Student: The target is a DUF1491 domain-containing protein from Rhodobacterales. Where does this 80-residue minibinder sit on it?

Target sequence: MSEIGMTLSRLSSDSWISSYRQHLQLEGIPFYILKKGNSVAGSILIKVSMSGDLAKVYHNVLDAKGDSNWDVLIEGNHEEIDKSLERQISFDSDLWLLEVEEKEGKCLLDKPFLKRG

Starting binder: MPADSYPLIPDDPAVRAFLESLDPRADYSDLEAVERHFREWLARNGLRAEDFFPPGTPPERIRRRVGLLVRLALRERAAR

This is the structural model for those sequences.
Amino acid sequence: MSEIGMTLSRLSSDSWISSYRQHLQLEGIPFYILKKGNSVAGSILIKVSMSGDLAKVYHNVLDAKGDSNWDVLIEGNHEEIDKSLERQISFDSDLWLLEVEEKEGKCLLDKPFLKRG
Amino acid sequence: MPADSYPLIPDDPAVRAFLESLDPRADYSDLEAVERHFREWLARNGLRAEDFFPPGTPPERIRRRVGLLVRLALRERAAR
């Protein structure tokens, strides 16, 4: 058999999201897809909803070494953030919008196995 | 019983049917109207909010999340 898995260093968007959902499920963290994007290469926005009408949106960026990181794109109350998200999606229909609900902001994006690479 | 971790996604058959039931003339920026329409649709179809949200999810979170889903879906329909 040909080697398998040597091409997985950069998962498709839908595969990455499926893996992310599974990890959140194990932690009991609610997960929602509010907008599906391009299954292969659509950029992913992750809204993390916390207690107290507070949310953060993460997006993926590459650092100078070429390593993938999840950085905070915006934070604020739900009204401000949802308005910004609707606008961003209007300019890029390939975007995915995910929502994670966790009162203290635990979202697992600091885990090495969830880096996009 | 554990539900799908994506209870409110556009490709779920029930969610798709809900989105297709939307009245394009209604004002879905009114979140109370969004919640009312959603709950009425659930009732007509023998569903409950607990089929899509964890137990105890506050009503305002349901309204906000469903409202965003609805607005994004309607914009997508209008662009086609």

Tutor: It lies across the target's strands and neighboring helices, touching them with its loops and third helix. All structures and binding effects here are computed, not measured.

Student: What happens if the binder's Ile9 changes to Gln?

Tutor: That is predicted to diminish binding. Either side chain at this loop position rests against the target's Ile33, but binder Ser5 loses its hydrogen bond to target Arg21.

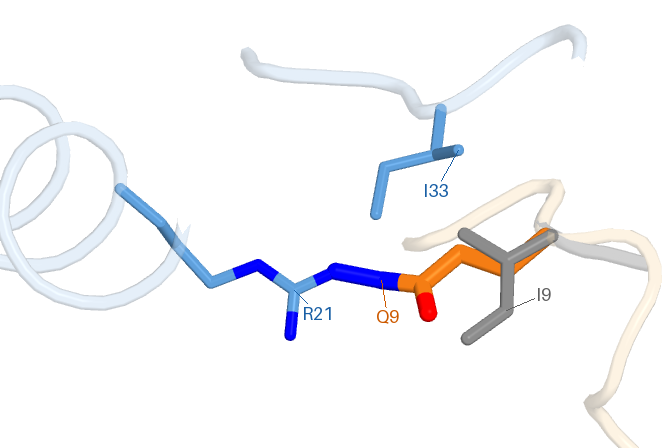
Ile9 to Gln near Arg21 and Ile33, with the old side chain gray, the new one orange and target residues blue. Only one of the repeated predictions is pictured each time, with dashes for its possible hydrogen bonds; the text counts only contacts that most of the models share.

Student: And Pro10 to Tyr, next along the loop?

Tutor: It is expected to hurt badly. Proline only grazes the target's Ile33, Leu34 and Lys36. The tyrosine design has no reliable placement, so contacts cannot explain the drop.

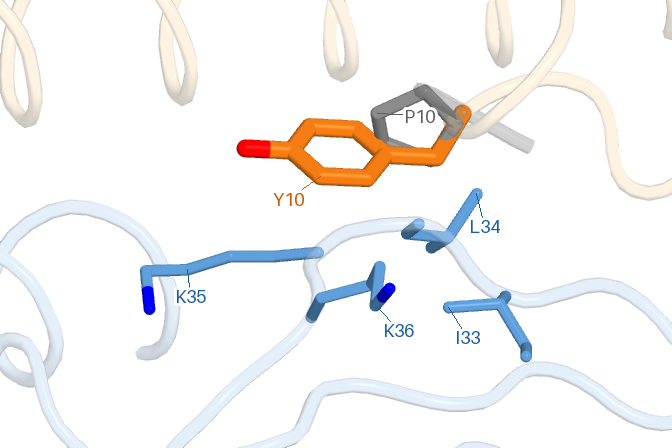
Pro10 to Tyr, with target Ile33, Leu34, Lys35 and Lys36.

Student: What about Leu69 to Met, in the third helix?

Tutor: This mutation is predicted to diminish binding sharply. Leucine lies against the target's Leu34; with the longer, more flexible methionine, the binder's position becomes uncertain.

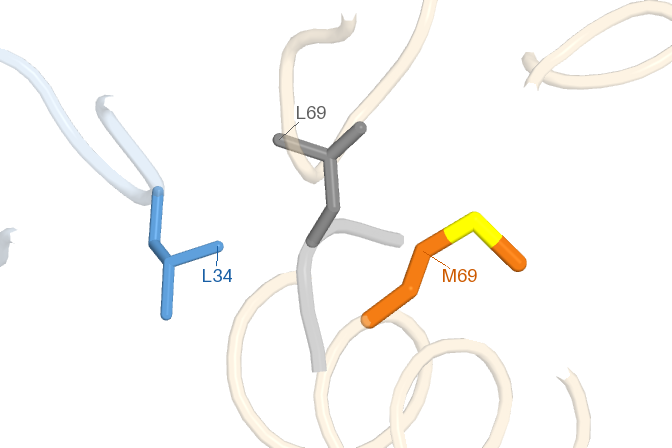
Leu69 to Met beside target Leu34.

Student: Suppose Leu69 goes to Asn instead.

Tutor: That too is expected to hurt greatly, and no dependable pose emerges. A short polar amide plausibly makes a poor partner for the target's hydrophobic Leu34.

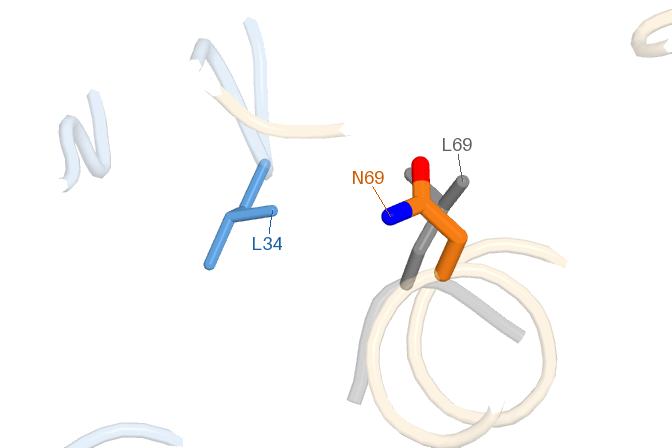
Leu69 to Asn, overlaid on the earlier pose beside target Leu34.

Student: How does Tyr6 to Arg fare?

Tutor: It is predicted to diminish binding. The loop tyrosine brushes the target's Arg21 and Phe31, while arginine finds no lasting partner. Binder Ser5 also loses its hydrogen bond to target Arg21 and its contact with Gln25, and binder Arg75 its bond to the backbone of target Glu86.

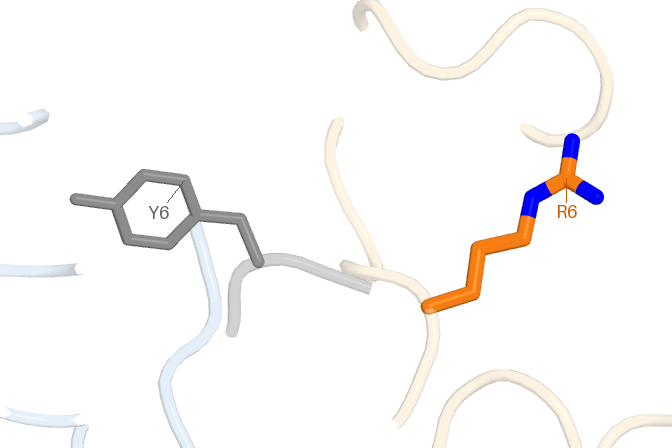
Tyr6 to Arg, with the old binder overlaid on the new pose.

Student: What does Leu8 to Gln do?

Tutor: The change is expected to hurt. This loop leucine only skims the target's Tyr32 and Ile33, and the glutamine design cannot be placed confidently, leaving the cause unclear.

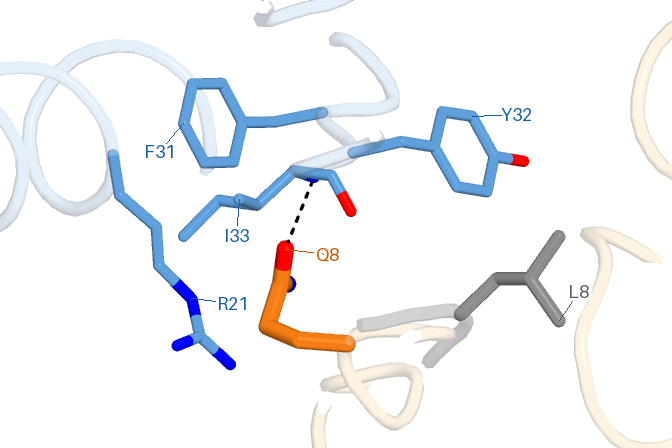
Leu8 to Gln, with target Arg21, Phe31, Tyr32 and Ile33.

Student: And Arg65 to His, in the third helix?

Tutor: It is predicted to diminish binding severely. Arginine lies against the target's Tyr32 and Leu34 and forms salt bridges with Glu99 and Glu101. Histidine, shorter and mostly neutral, probably cannot do both jobs, and the pose becomes unreliable.

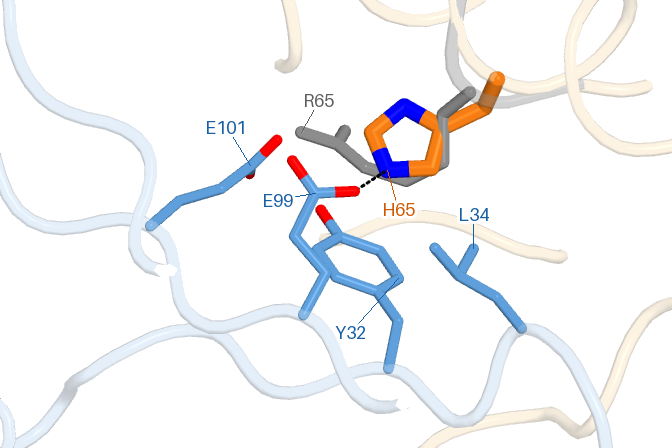
Arg65 to His, with target Tyr32, Leu34, Glu99 and Glu101.

Student: Back in the loop, what about Ser5 to Trp?

Tutor: That is expected to hurt. Serine hydrogen-bonds to the target's Arg21 and touches Gln25, whereas tryptophan meets Pro30 and Tyr32. Binder Arg75 also loses its bond to the backbone of target Glu86, so the bulky ring may shift the binder.

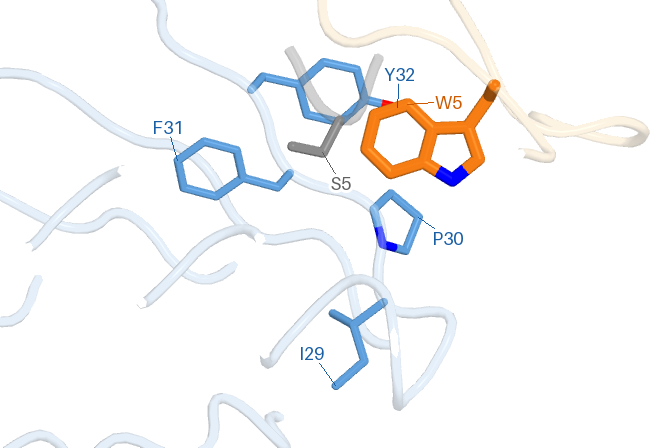
Ser5 to Trp near target Pro30, Phe31 and Tyr32, with the old binder overlaid on the new pose.

Student: And Ser5 to Phe?

Tutor: Predicted binding is about unchanged. Phenylalanine keeps contact with the target's Arg21 and Gln25 and adds Phe31, perhaps offsetting the lost hydrogen bond. The starting design remains the current lead.

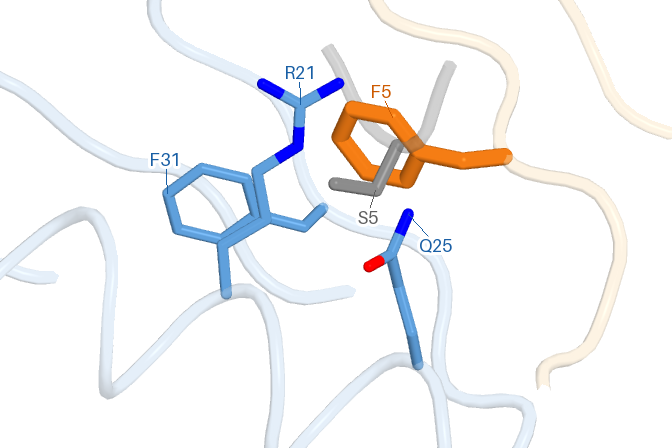
Ser5 to Phe, with target Arg21, Gln25 and Phe31.

Student: What if one design combines Ile9 to Gln, Pro10 to Tyr and Leu69 to Met?

Tutor: Together they are predicted to boost binding, and this becomes the current lead. Gln9 trades contact with the target's Ile33 for a hydrogen bond to its Phe31 backbone. Binder Tyr10 bonds backbone to backbone with target Ile33 and rests against Ile33, Lys35 and Lys36, while binder Met69 still meets target Leu34. Binder Ser5 loses its bond to target Arg21 and its contact with Gln25, and binder Asp11 no longer presses against target Lys36.

Each mutation alone is expected to hurt. Perhaps the loop changes jointly let the chain settle along the target's strand, but no single mutation can take the credit.

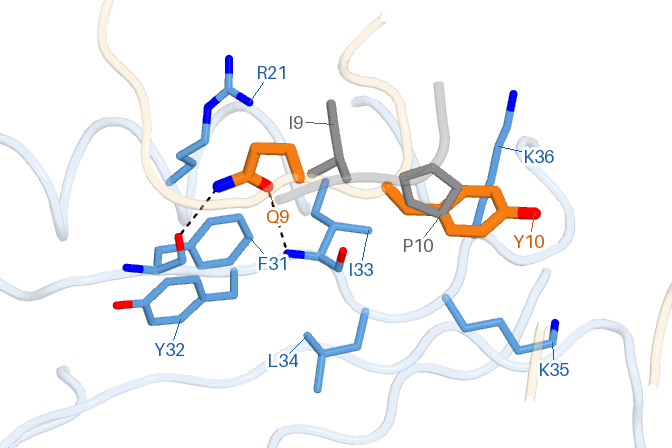
Pro10 to Tyr and Ile9 to Gln, with target Arg21 and Phe31 through Lys36.

Student: Building on that, what does Leu72 to Lys do?

Tutor: It is expected to hurt severely. This helix leucine nestles against the target's Glu86 and Ile89, and lysine leaves no trustworthy pose. A charge may be poorly tolerated beside the hydrophobic isoleucine.

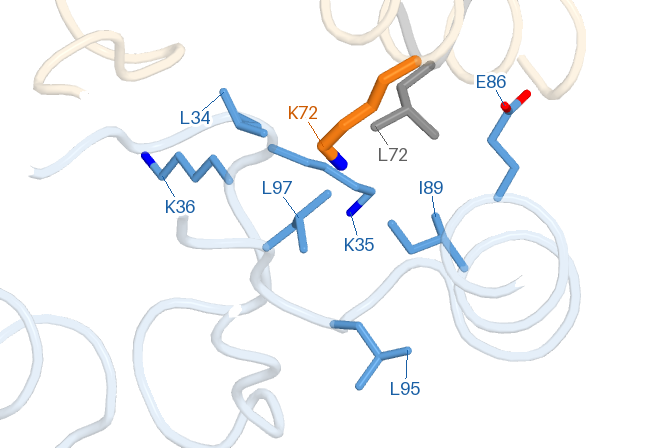
Leu72 to Lys, overlaid on the earlier pose near target Leu34, Glu86, Ile89 and Leu97.

Student: And its neighbor, Arg71 to Glu?

Tutor: The swap is predicted to diminish binding. A salt bridge with the target's Glu86 gives way to adjacent negative charges, which presumably repel. Binder Arg64 also loses a hydrogen bond to target His78.

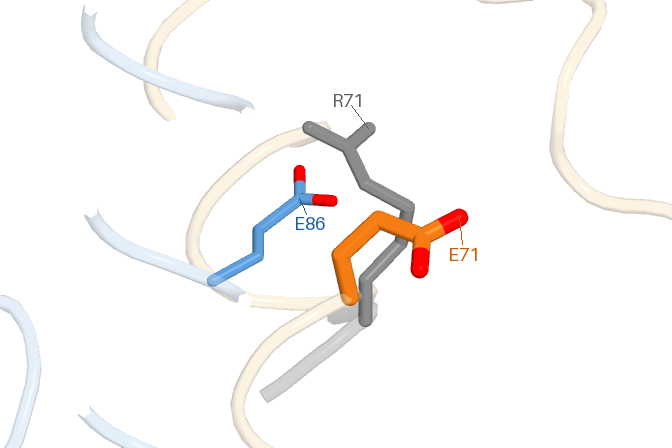
Arg71 to Glu beside target Glu86.

Student: How about Leu68 to Pro?

Tutor: That is expected to hurt greatly. Leucine sits against the target's Asp82 and Glu86; with proline, the placement is uncertain. Proline lacks the backbone hydrogen that helices use for bonding, so it may distort the third helix.

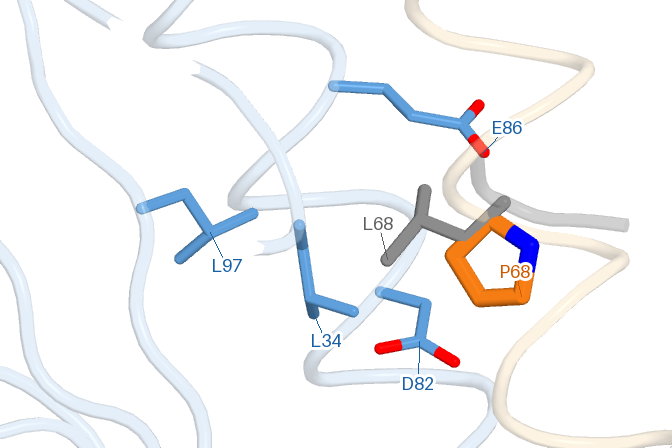
Leu68 to Pro, with target Leu34, Asp82, Glu86 and Leu97.

Student: What does Leu8 to Gln do in the current lead?

Tutor: Here it is predicted to diminish binding sharply. Leucine now rests on the target's Tyr32, whereas glutamine meets Ile33. Losing that hydrophobic contact may outweigh new contacts from binder Asp11 and Pro54 to target Lys36 and Tyr32, respectively.

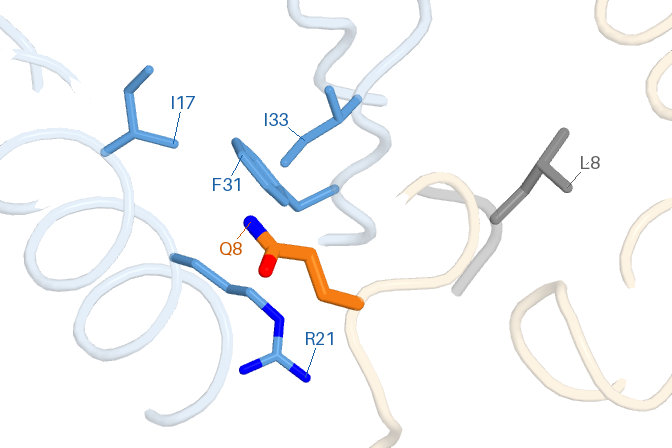
Leu8 to Gln near target Ile17, Arg21, Phe31 and Ile33, with the old binder overlaid on the new pose.

Student: Consider Gln9 to Trp, Arg64 to Tyr and Arg75 to Ser together.

Tutor: This design is expected to hurt binding badly. Trp9 loses the bond to the target's Phe31 backbone and only grazes Ile33. In the binder's helix, Tyr64 hydrogen-bonds to target Lys47 and Asp82 instead of His78, and Ser75 touches target Glu86 without the salt bridge. Despite some new contacts elsewhere, binder Tyr10 loses its backbone bond to target Ile33, and binder Leu8 leaves target Tyr32. A loosened loop may be responsible, but no mutation can be singled out.

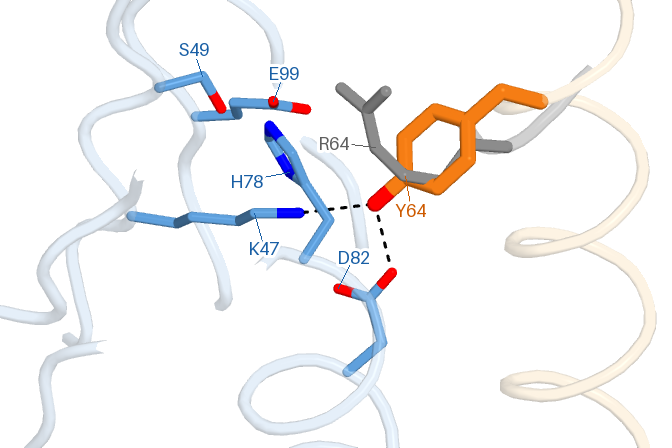
Arg64 to Tyr, with target Lys47, Ser49, His78, Asp82 and Glu99.

Student: What about Arg61 to Ser, in the same helix?

Tutor: It is expected to help, making this design the current lead. Serine gives up arginine's salt bridge with the target's Glu101 and has no steady partner. Binder Arg65 shifts its packing from target Leu34 to Glu99, and binder Arg75 loses its salt bridge to target Glu86. These contacts do not explain the gain.

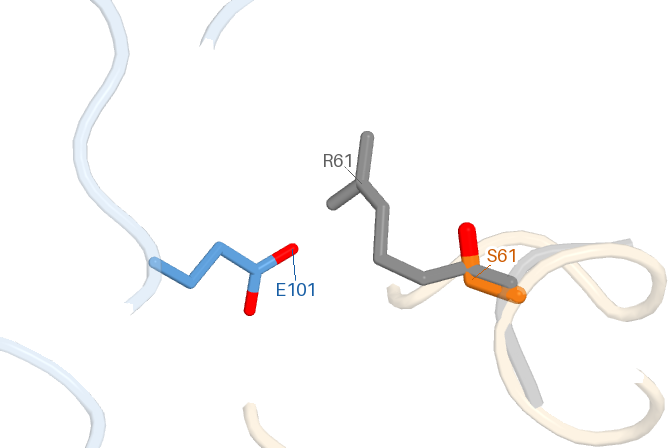
Arg61 to Ser beside target Glu101.

Student: And Pro7 to Arg, in the loop?

Tutor: That is predicted to boost binding, so it joins the current lead. Proline touches the target's Pro30 and Tyr32, while arginine makes no persistent contact. Binder Arg65 regains target Leu34, but other interactions disappear, including binder Leu8's backbone bond to target Ile33. Again, the contacts offer no clear reason.

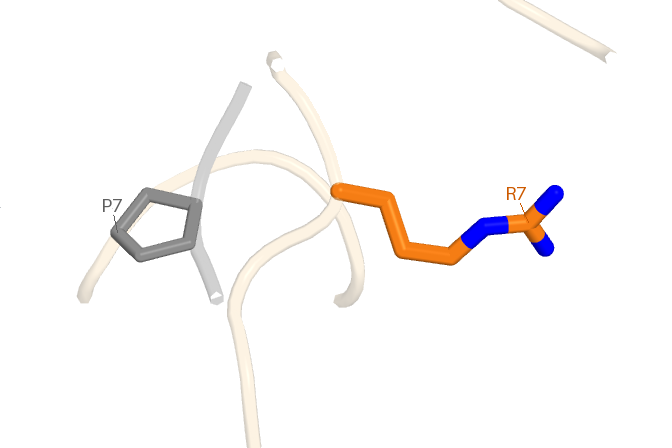
Pro7 to Arg, with the old binder overlaid on the new pose.

Student: How does Arg75 to Lys compare?

Tutor: Expected binding is much the same, and the current lead stays. Lysine loses contact with the target's Ser90 but keeps the Glu86 salt bridge that arginine makes in this lead, suggesting either positive side chain serves.

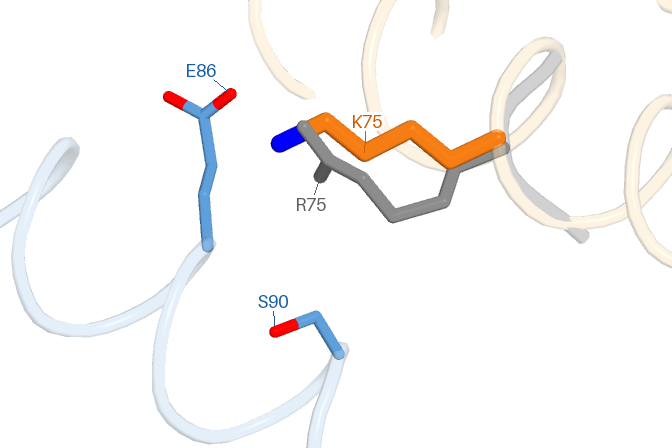
Arg75 to Lys, with target Glu86 and Ser90.

Student: Which design is best overall?

Tutor: The one carrying Pro7 to Arg, Ile9 to Gln, Pro10 to Tyr, Arg61 to Ser and Leu69 to Met. It is predicted to bind far better than the start, with a confidently modelled interface.

Final binder: MPADSYRLQYDDPAVRAFLESLDPRADYSDLEAVERHFREWLARNGLRAEDFFPPGTPPESIRRRVGLMVRLALRERAAR

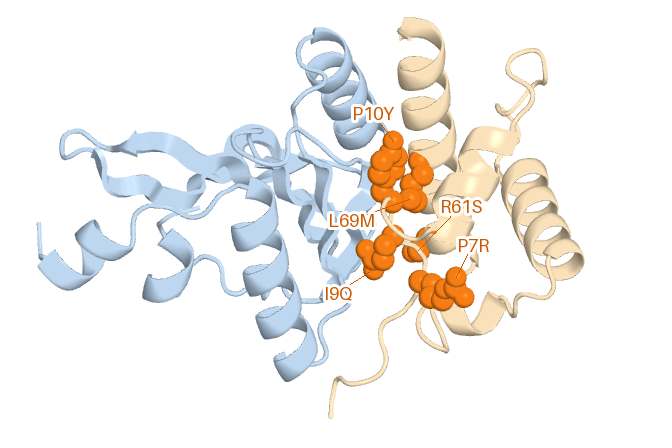
The final complex, with the target pale blue, the binder pale orange and side chains that differ from the start as orange spheres.

Student: So what does this target want from a binder?

Tutor: The predictions favor a loop running along the target's Phe31 to Lys36, with hydrophobic Leu8 on target Tyr32, and polar Gln9 and aromatic Tyr10 hydrogen-bonding to the target's backbone. Those last two are favored together with Met69, which covers target Leu34, though none is favored alone.

In the binder's helix, they favor a long, positive Arg65 reaching target Glu99 and Glu101, positive charges at 71 and 75 near target Glu86, and leucines at 68 and 72 against the target's helix. Binder positions 7 and 61 need no direct contact. The predictions argue against glutamine at 8, histidine at 65, proline at 68, asparagine at 69, a negative charge at 71 and lysine at 72.